Tuning an antibody against a DUF2087 protein

The starting design was an antibody Fv that sat across a loop, neighboring strands and helices of a DUF2087 domain-containing protein from Cyanophyceae. All structures and binding changes described here were computed, with nothing measured at the bench.

Target: MANSKLETWENKVLKSYLDGIKIIRIPASRKKRFVVLRWLVRKFEPDLIYKESQVNEIISVHHSDFATLRRELIGYQLMERENSMYWRLPASLWKSENEIMQHRI

Starting design: VH: QVQLVQSGAEVKKPGASVKVSCKASGYTFTRDVIHWVRQAPGQGLEWMGYIIIRYDAAKYHQNFKDRVTMTRDTSISTAYMELSRLRSDDTAVYYCARGRRRQFSFLLFQYWGQGTTVTVSS VL: DIVMSQSPSSLSASVGDRVTITCKSSQSLYISLNGKNYLAWYQQKPGKSPKLLIYWANTLQSGVPDRFSGSGSGTDFTLTISSLQPEDFATYYCQQYKGGATFGQGTKLEIK

Co-folded model of the target and the binder:
Amino acid sequence: MANSKLETWENKVLKSYLDGIKIIRIPASRKKRFVVLRWLVRKFEPDLIYKESQVNEIISVHHSDFATLRRELIGYQLMERENSMYWRLPASLWKSENEIMQHRI
Amino acid sequence: QVQLVQSGAEVKKPGASVKVSCKASGYTFTRDVIHWVRQAPGQGLEWMGYIIIRYDAAKYHQNFKDRVTMTRDTSISTAYMELSRLRSDDTAVYYCARGRRRQFSFLLFQYWGQGTTVTVSS
Amino acid sequence: DIVMSQSPSSLSASVGDRVTITCKSSQSLYISLNGKNYLAWYQQKPGKSPKLLIYWANTLQSGVPDRFSGSGSGTDFTLTISSLQPEDFATYYCQQYKGGATFGQGTKLEIK
Repeated sequence: MANSKLETWENKVLKSYLDGIKIIRIPASRKKRFVVLRWLVRKFEPDLIYKESQVNEIISVHHSDFATLRRELIGYQLMERENSMYWRLPASLWKSENEIMQHRI
Repeated sequence: QVQLVQSGAEVKKPGASVKVSCKASGYTFTRDVIHWVRQAPGQGLEWMGYIIIRYDAAKYHQNFKDRVTMTRDTSISTAYMELSRLRSDDTAVYYCARGRRRQFSFLLFQYWGQGTTVTVSS
Repeated sequence: DIVMSQSPSSLSASVGDRVTITCKSSQSLYISLNGKNYLAWYQQKPGKSPKLLIYWANTLQSGVPDRFSGSGSGTDFTLTISSLQPEDFATYYCQQYKGGATFGQGTKLEIK
């Protein structure tokens, strides 16, 4: 009992929306979507810069709608884009759950 | 042309702090990432971390995270590195460096400052 | 950290010689997505800041003479100078930039 870890709400979301490495569907809930997007952004190396086609290729491993997920990664400020080049933002800059629920940037 | 000009040499006692400046010119500072790399006498290069200027956000190498602070002042296009609780083995040349972000990793150092010698002695 | 090991630590050579310096990483630096190895080479002369020579393992930086070349993939990399010039006597560093930045310990190239 002392060594048992209760499954977090976030892990329950991932179990519901992932099958292995595949995203079964993009969550409609902003809160659940943020969980899936944070999982997805970790597939990117934190110090590398990607072309859009490379971002699409990485996302397409996990879900066919790479264009929607690419835009959502930017919109949730998990990645940044400039001049068609993309990079993952440091985790220290990622919005909190409360910030996501208050307003979309 | 891109230029990084650093502050002058410093002599410090153990336990003190040092703050090195790096003034950038010839490009858009606010969209930049500035790295700090040091080199002890007769030794190799040691990456300390970087600051993403736009966000005032830093990533520190594990060896320095408890003692280093990287900041910037966008009004004067200047980045700073402050190292606290100095020890004699912090004696080194400290460089600021910049990569060409558009085409490469943040961690590819094309442009370097001239270096700042910090000497820590009793 | 990805550990970088260079050999030799020092090397004596004459003007006109062909020299090679090797660099090994503790992890593969290859990223299949773009087919690139995230390995760079720098030259540093005494009292000067480092100068980028080569990136992506084998791509020459603008303004660097073509007697410099890089080769290798994965974990094993080589810098070659095909005909040494007097200005090439310096210390050379490899650097990985796949995850964090880690430098090799350096190879000092001396005139002999």

Antibody residues are marked HC (heavy chain) or LC (light chain) and numbered sequentially along each chain; unmarked residues belong to the target. CDR-H2, CDR-H3 and CDR-L3 converged on Asp47 in the target's loop. Heavy chain arginines paired with Glu80 and Glu82 in the strand region, while CDR-L1 rested on the helix bearing Gln54, Glu57 and Ile58. Each variant was compared with the baseline, the best design up to that point.

The first variant was HC Arg102Met + LC Leu33Tyr. The arginine had grazed Asn83, and the leucine had nestled against Tyr50, Gln54, Glu57 and Ile58. The pair was predicted to bind much worse. No reliable pose emerged; tyrosine may have crowded the helix, but neither mutation could be singled out.

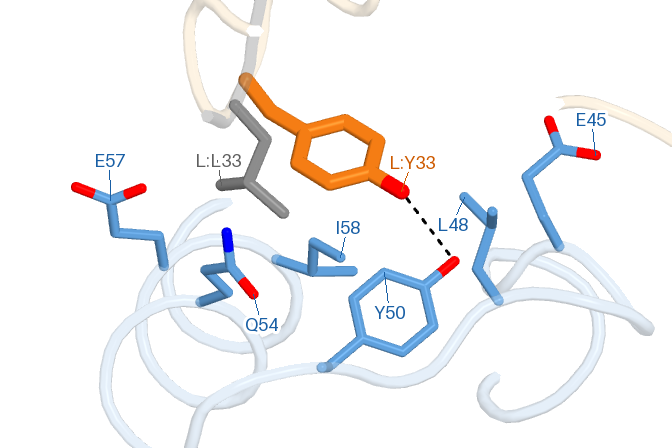
LC Leu33Tyr near Tyr50, Gln54, Glu57 and Ile58, with the old side chain gray, the new one orange and target residues blue. Each close-up shows one of several predicted models, with close polar atoms joined by dashes; the text follows the consensus of the predictions, so the two can differ.

HC Tyr55Ile replaced a CDR-H2 tyrosine that hydrogen-bonded to Glu80 and lay against Leu89 and Leu93. This was expected to reduce affinity. The pose was uncertain, though isoleucine lacks both the hydroxyl and the broad ring that seemed to suit this partly acidic, partly greasy patch.

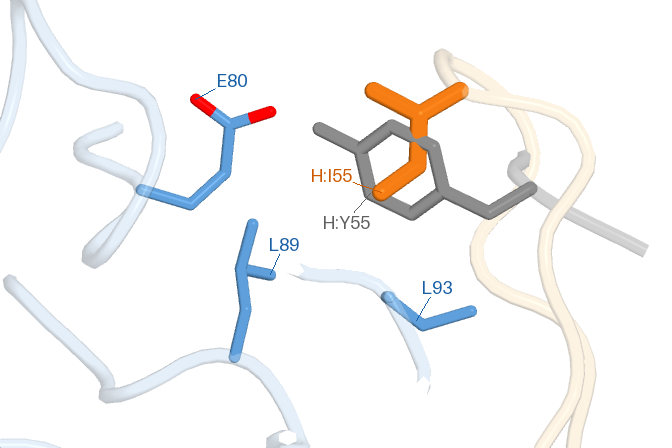
HC Tyr55Ile beside Glu80, Leu89 and Leu93.

In CDR-H3, HC Phe106Lys changed a residue that touched Asp47, Ile49 and Trp87 and shared a backbone hydrogen bond with Asp47. The variant was expected to be a much weaker binder and could not be placed confidently. A flexible, charged chain was probably a poor substitute for a flat ring, even beside an acid.

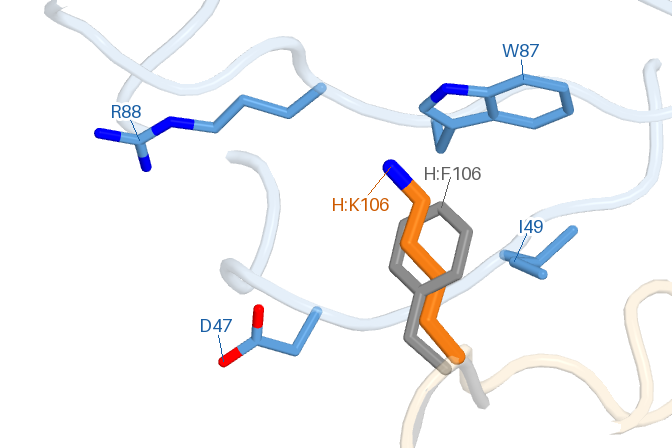
HC Phe106Lys with Asp47, Ile49 and Trp87.

HC Ala57Tyr enlarged a CDR-H2 residue resting on Leu93. It was predicted to bind better and became the baseline. The tyrosine reached Pro90 as well as Leu93, and this added nonpolar contact apparently outweighed the loss of the backbone bond between HC Phe106 and Asp47.

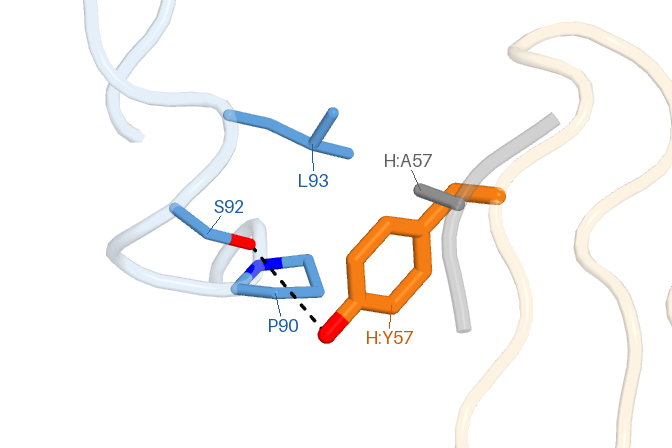
HC Ala57Tyr near Pro90, Ser92 and Leu93.

Next came HC Tyr55Leu + HC Phe104Thr. The tyrosine had engaged Glu80, Leu89 and Leu93; the CDR-H3 phenylalanine had contacted Ile49, Lys51 and Met85, with a backbone hydrogen bond to Ile49. Together the mutations were expected to reduce affinity sharply. Without a dependable pose, the loss of aromatic surface was only a plausible cause.

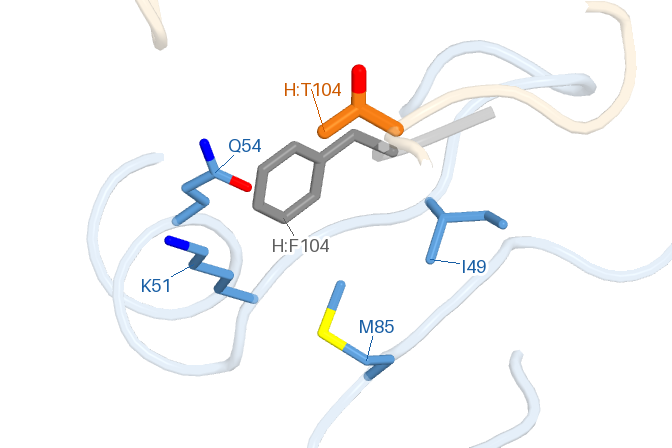
HC Phe104Thr with Ile49, Lys51 and Met85.

HC Arg31Tyr + LC Leu33Arg altered the CDR-H1 arginine paired with Glu82 and the leucine on the helix. This variant was predicted to bind far worse. Its placement was unresolved, but removing a salt bridge or putting a charge against Ile58 could each have hurt.

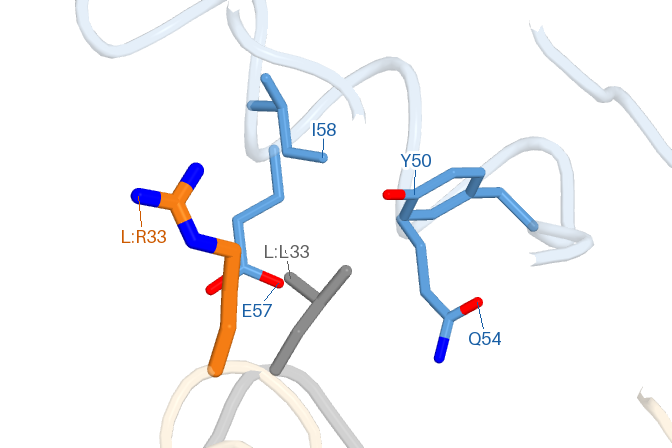
LC Leu33Arg laid onto the earlier design's pose, near Tyr50, Gln54, Glu57 and Ile58.

LC Lys98Arg exchanged a CDR-L3 lysine that only brushed Leu48. Expected to enhance affinity, it was carried forward. The arginine formed a salt bridge with Glu45, perhaps because its broad charged tip reached farther, and HC Tyr50 settled against Asp47.

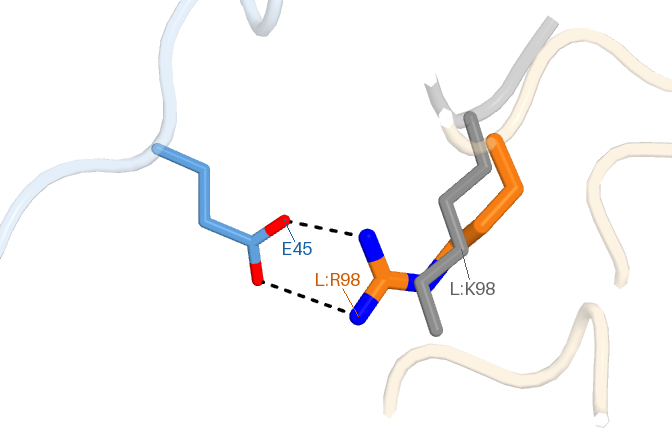
LC Lys98Arg beside Glu45.

In HC Tyr55His + HC Ser105His, the tyrosine at Glu80 changed along with a CDR-H3 serine that by then only skimmed Asp47 and Ile49. A much weaker binder was expected. Yet HC His55 kept the Glu80 hydrogen bond and the leucine contacts, while HC His105 bonded to the Asp47 backbone and touched Leu48. The cost may have lain nearby: HC Phe104 lost its Ile49 backbone bond and Met85 contact, and the Glu82 salt bridge passed from HC Arg101 to HC Arg102.

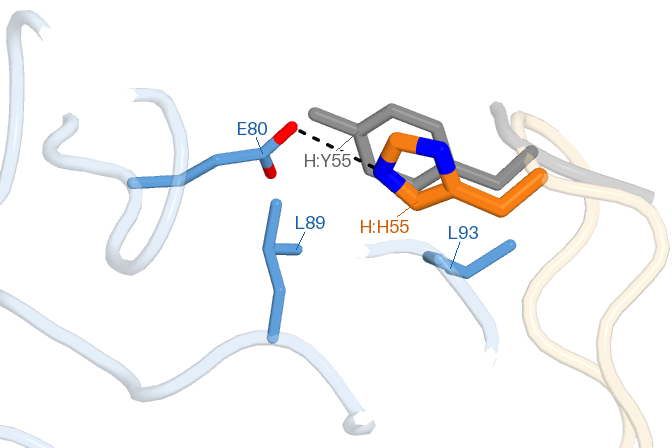
HC Tyr55His with Glu80, Leu89 and Leu93.

HC Tyr55Phe + HC Phe106Leu changed the residue bonded to Glu80 and the ring against Asp47, Ile49 and Trp87. The combination was predicted to bind much worse, with no trustworthy pose. The missing hydroxyl, the missing ring or both could have been responsible.

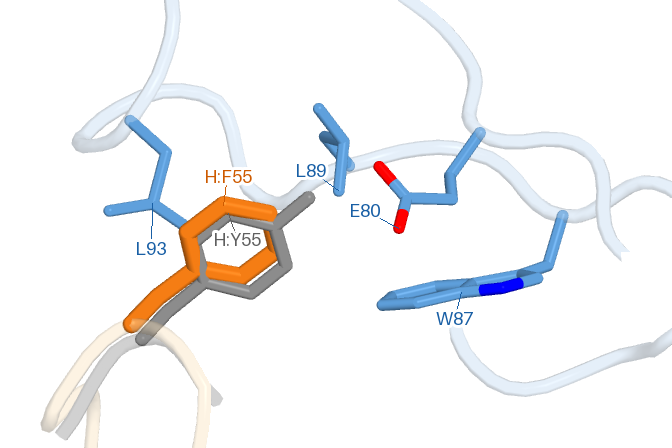
HC Tyr55Phe near Glu80, Trp87, Leu89 and Leu93.

HC Tyr55Phe + HC Phe104Met paired the same mutation at Glu80 with a change to the ring over Ile49, Lys51 and Met85. It was expected to reduce affinity greatly, and the pose was again uncertain. The shared loss of the hydroxyl was suggestive, although HC Tyr55Phe was never tested alone.

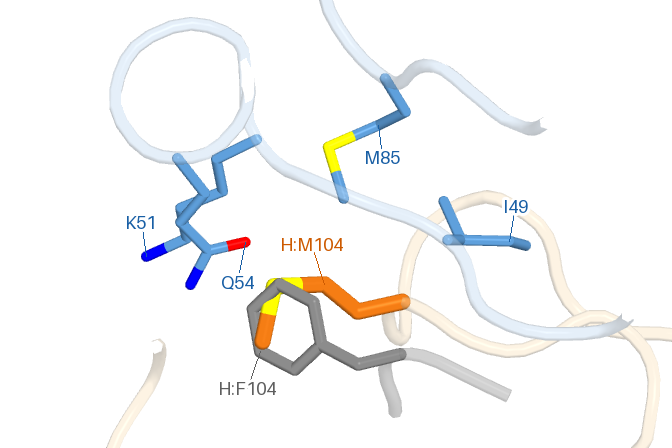
HC Phe104Met with Ile49, Lys51 and Met85.

HC Phe104Val changed only that ring over Ile49, Lys51 and Met85. The variant was predicted to bind worse. Valine scarcely reached Ile49 and made no backbone bond, so its short, branched side chain may have given up packing without letting the backbone settle close.

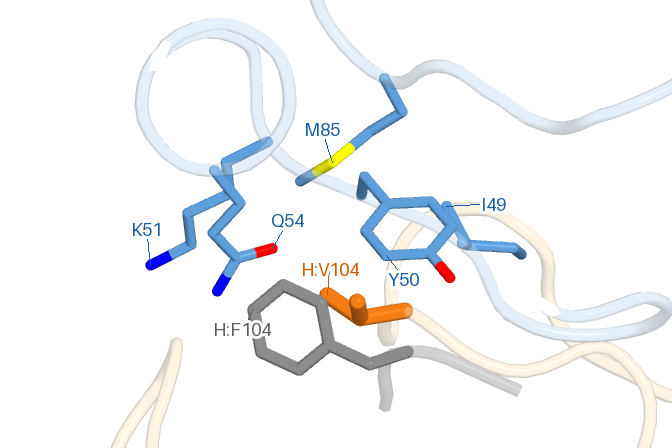
HC Phe104Val near Ile49, Tyr50, Lys51 and Met85.

HC Arg54His replaced the CDR-H2 arginine that formed a salt bridge with Glu80. This was expected to be a far weaker binder. No firm pose was available, but a shorter, mostly neutral histidine would probably be unable to maintain that pairing.

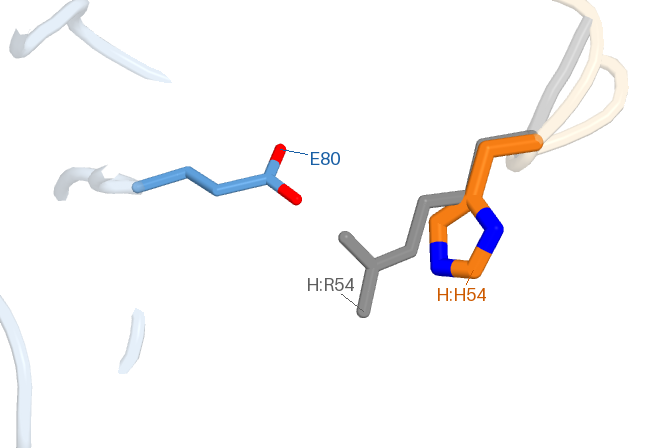
HC Arg54His laid onto the earlier design's pose, beside Glu80.

LC Leu33Ile shifted the branch point of the side chain against Tyr50, Gln54, Glu57 and Ile58. It was predicted to bind about as well, and the baseline stayed unchanged. Isoleucine let go of Tyr50 but kept the helix contacts, suggesting that those mattered more.

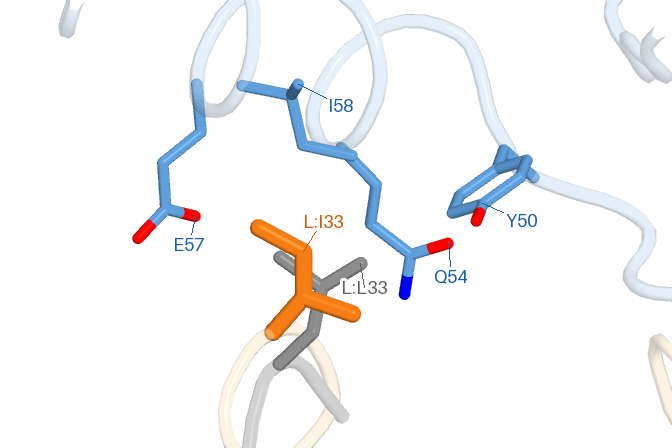
LC Leu33Ile with Tyr50, Gln54, Glu57 and Ile58.

LC Leu33Arg, now alone, replaced the same leucine between Tyr50 and the helix. It was expected to reduce affinity substantially. Arginine retained only the Ile58 contact and made no salt bridge with Glu57, while LC Ile31 came off Leu48. The site seemed to prefer a compact hydrophobic group.

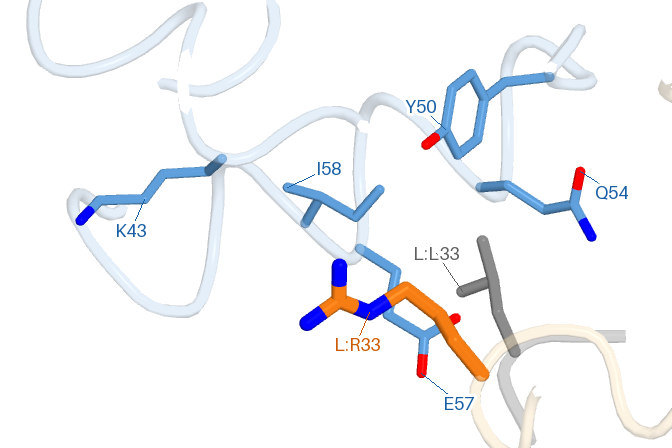
LC Leu33Arg near Lys43, Tyr50, Gln54, Glu57 and Ile58.

HC Phe106His + LC Asn34Phe changed the ring on Asp47, Ile49 and Trp87 and a CDR-L1 asparagine that grazed Gln54. The pair was predicted to bind better, and both mutations entered the baseline. HC His106 hydrogen-bonded to Asp47, and LC Phe34 spread across Leu48, Tyr50 and Gln54. Either gain might have offset the losses in CDR-H3, where the histidine no longer reached Ile49 or Trp87, HC Arg101 released Ile49 and Glu82, and HC Phe104 lost its backbone bond.

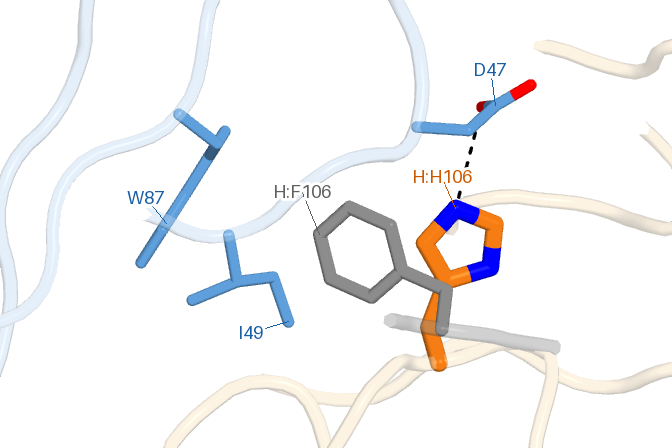
HC Phe106His with Asp47, Ile49 and Trp87.

HC Phe104Gly + LC Leu33Ile replaced a phenylalanine now only brushing Ile49, plus the leucine against Tyr50 and the helix. This was expected to enhance affinity, and both were kept. HC Gly104 restored the Ile49 backbone bond, HC Arg101 regained Ile49 and Glu82 and added Met85, and LC Ile33 held the helix. Unlike valine, glycine may have freed the loop to settle. The earlier neutral result for LC Leu33Ile pointed toward glycine as the cause, though the baseline had since changed.

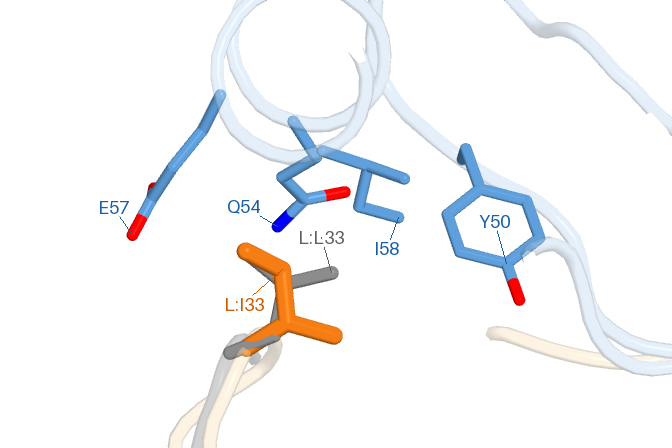
LC Leu33Ile beside Tyr50, Gln54, Glu57 and Ile58.

LC Tyr38Phe removed the hydroxyl from a CDR-L1 ring lying against Leu48. The variant was predicted to bind better and became the baseline. The ring stayed on Leu48 and the LC Ile33 backbone gained a hydrogen bond to Gln54, but HC Arg101 lost its Glu82 salt bridge, and both it and HC Arg102 left Met85. These mixed changes did not clearly explain the result.

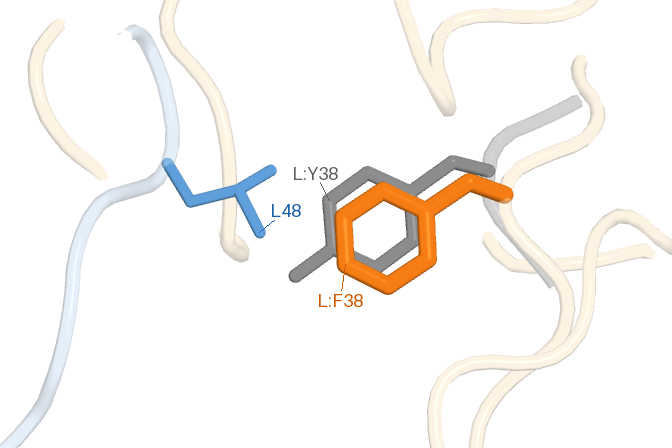
LC Tyr38Phe next to Leu48.

The best design overall carried HC Ala57Tyr + HC Phe104Gly + HC Phe106His + LC Leu33Ile + LC Asn34Phe + LC Tyr38Phe + LC Lys98Arg. It had a confidently modelled interface and was predicted to bind far better than the start.

Final design: VH: QVQLVQSGAEVKKPGASVKVSCKASGYTFTRDVIHWVRQAPGQGLEWMGYIIIRYDYAKYHQNFKDRVTMTRDTSISTAYMELSRLRSDDTAVYYCARGRRRQGSHLLFQYWGQGTTVTVSS VL: DIVMSQSPSSLSASVGDRVTITCKSSQSLYISIFGKNFLAWYQQKPGKSPKLLIYWANTLQSGVPDRFSGSGSGTDFTLTISSLQPEDFATYYCQQYRGGATFGQGTKLEIK

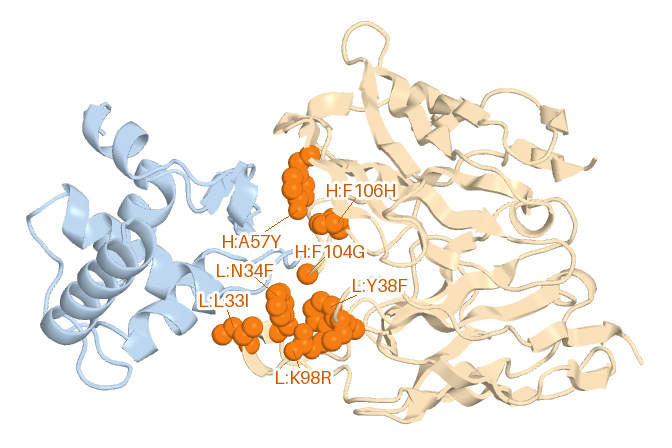
The whole final complex, with the target pale blue, the antibody pale orange and side chains that differ from the start as orange spheres.

The predictions favored a binder that met this target's acids with positive charges and hydrogen bond donors: HC Arg31 at Glu82, HC Arg54 and HC Tyr55 at Glu80, LC Arg98 at Glu45, and HC Tyr50, HC Lys59 and HC His106 around Asp47. Nonpolar patches suited rings, with HC Tyr57 over Pro90 and Leu93, and LC Phe34 and LC Phe38 around Leu48. The helix suited leucine or isoleucine at LC position 33. Glycine served at HC position 104 once the ring there had little left to touch, though it, HC His106 and LC Phe34 were each tested only in paired variants.

The predictions argued against replacing HC Tyr55, putting histidine at HC position 54 or valine at HC position 104, and placing long, charged side chains at HC position 106 or LC position 33. Even on this acidic surface, positive charge appeared useful where it could form a salt bridge and costly where it displaced close packing.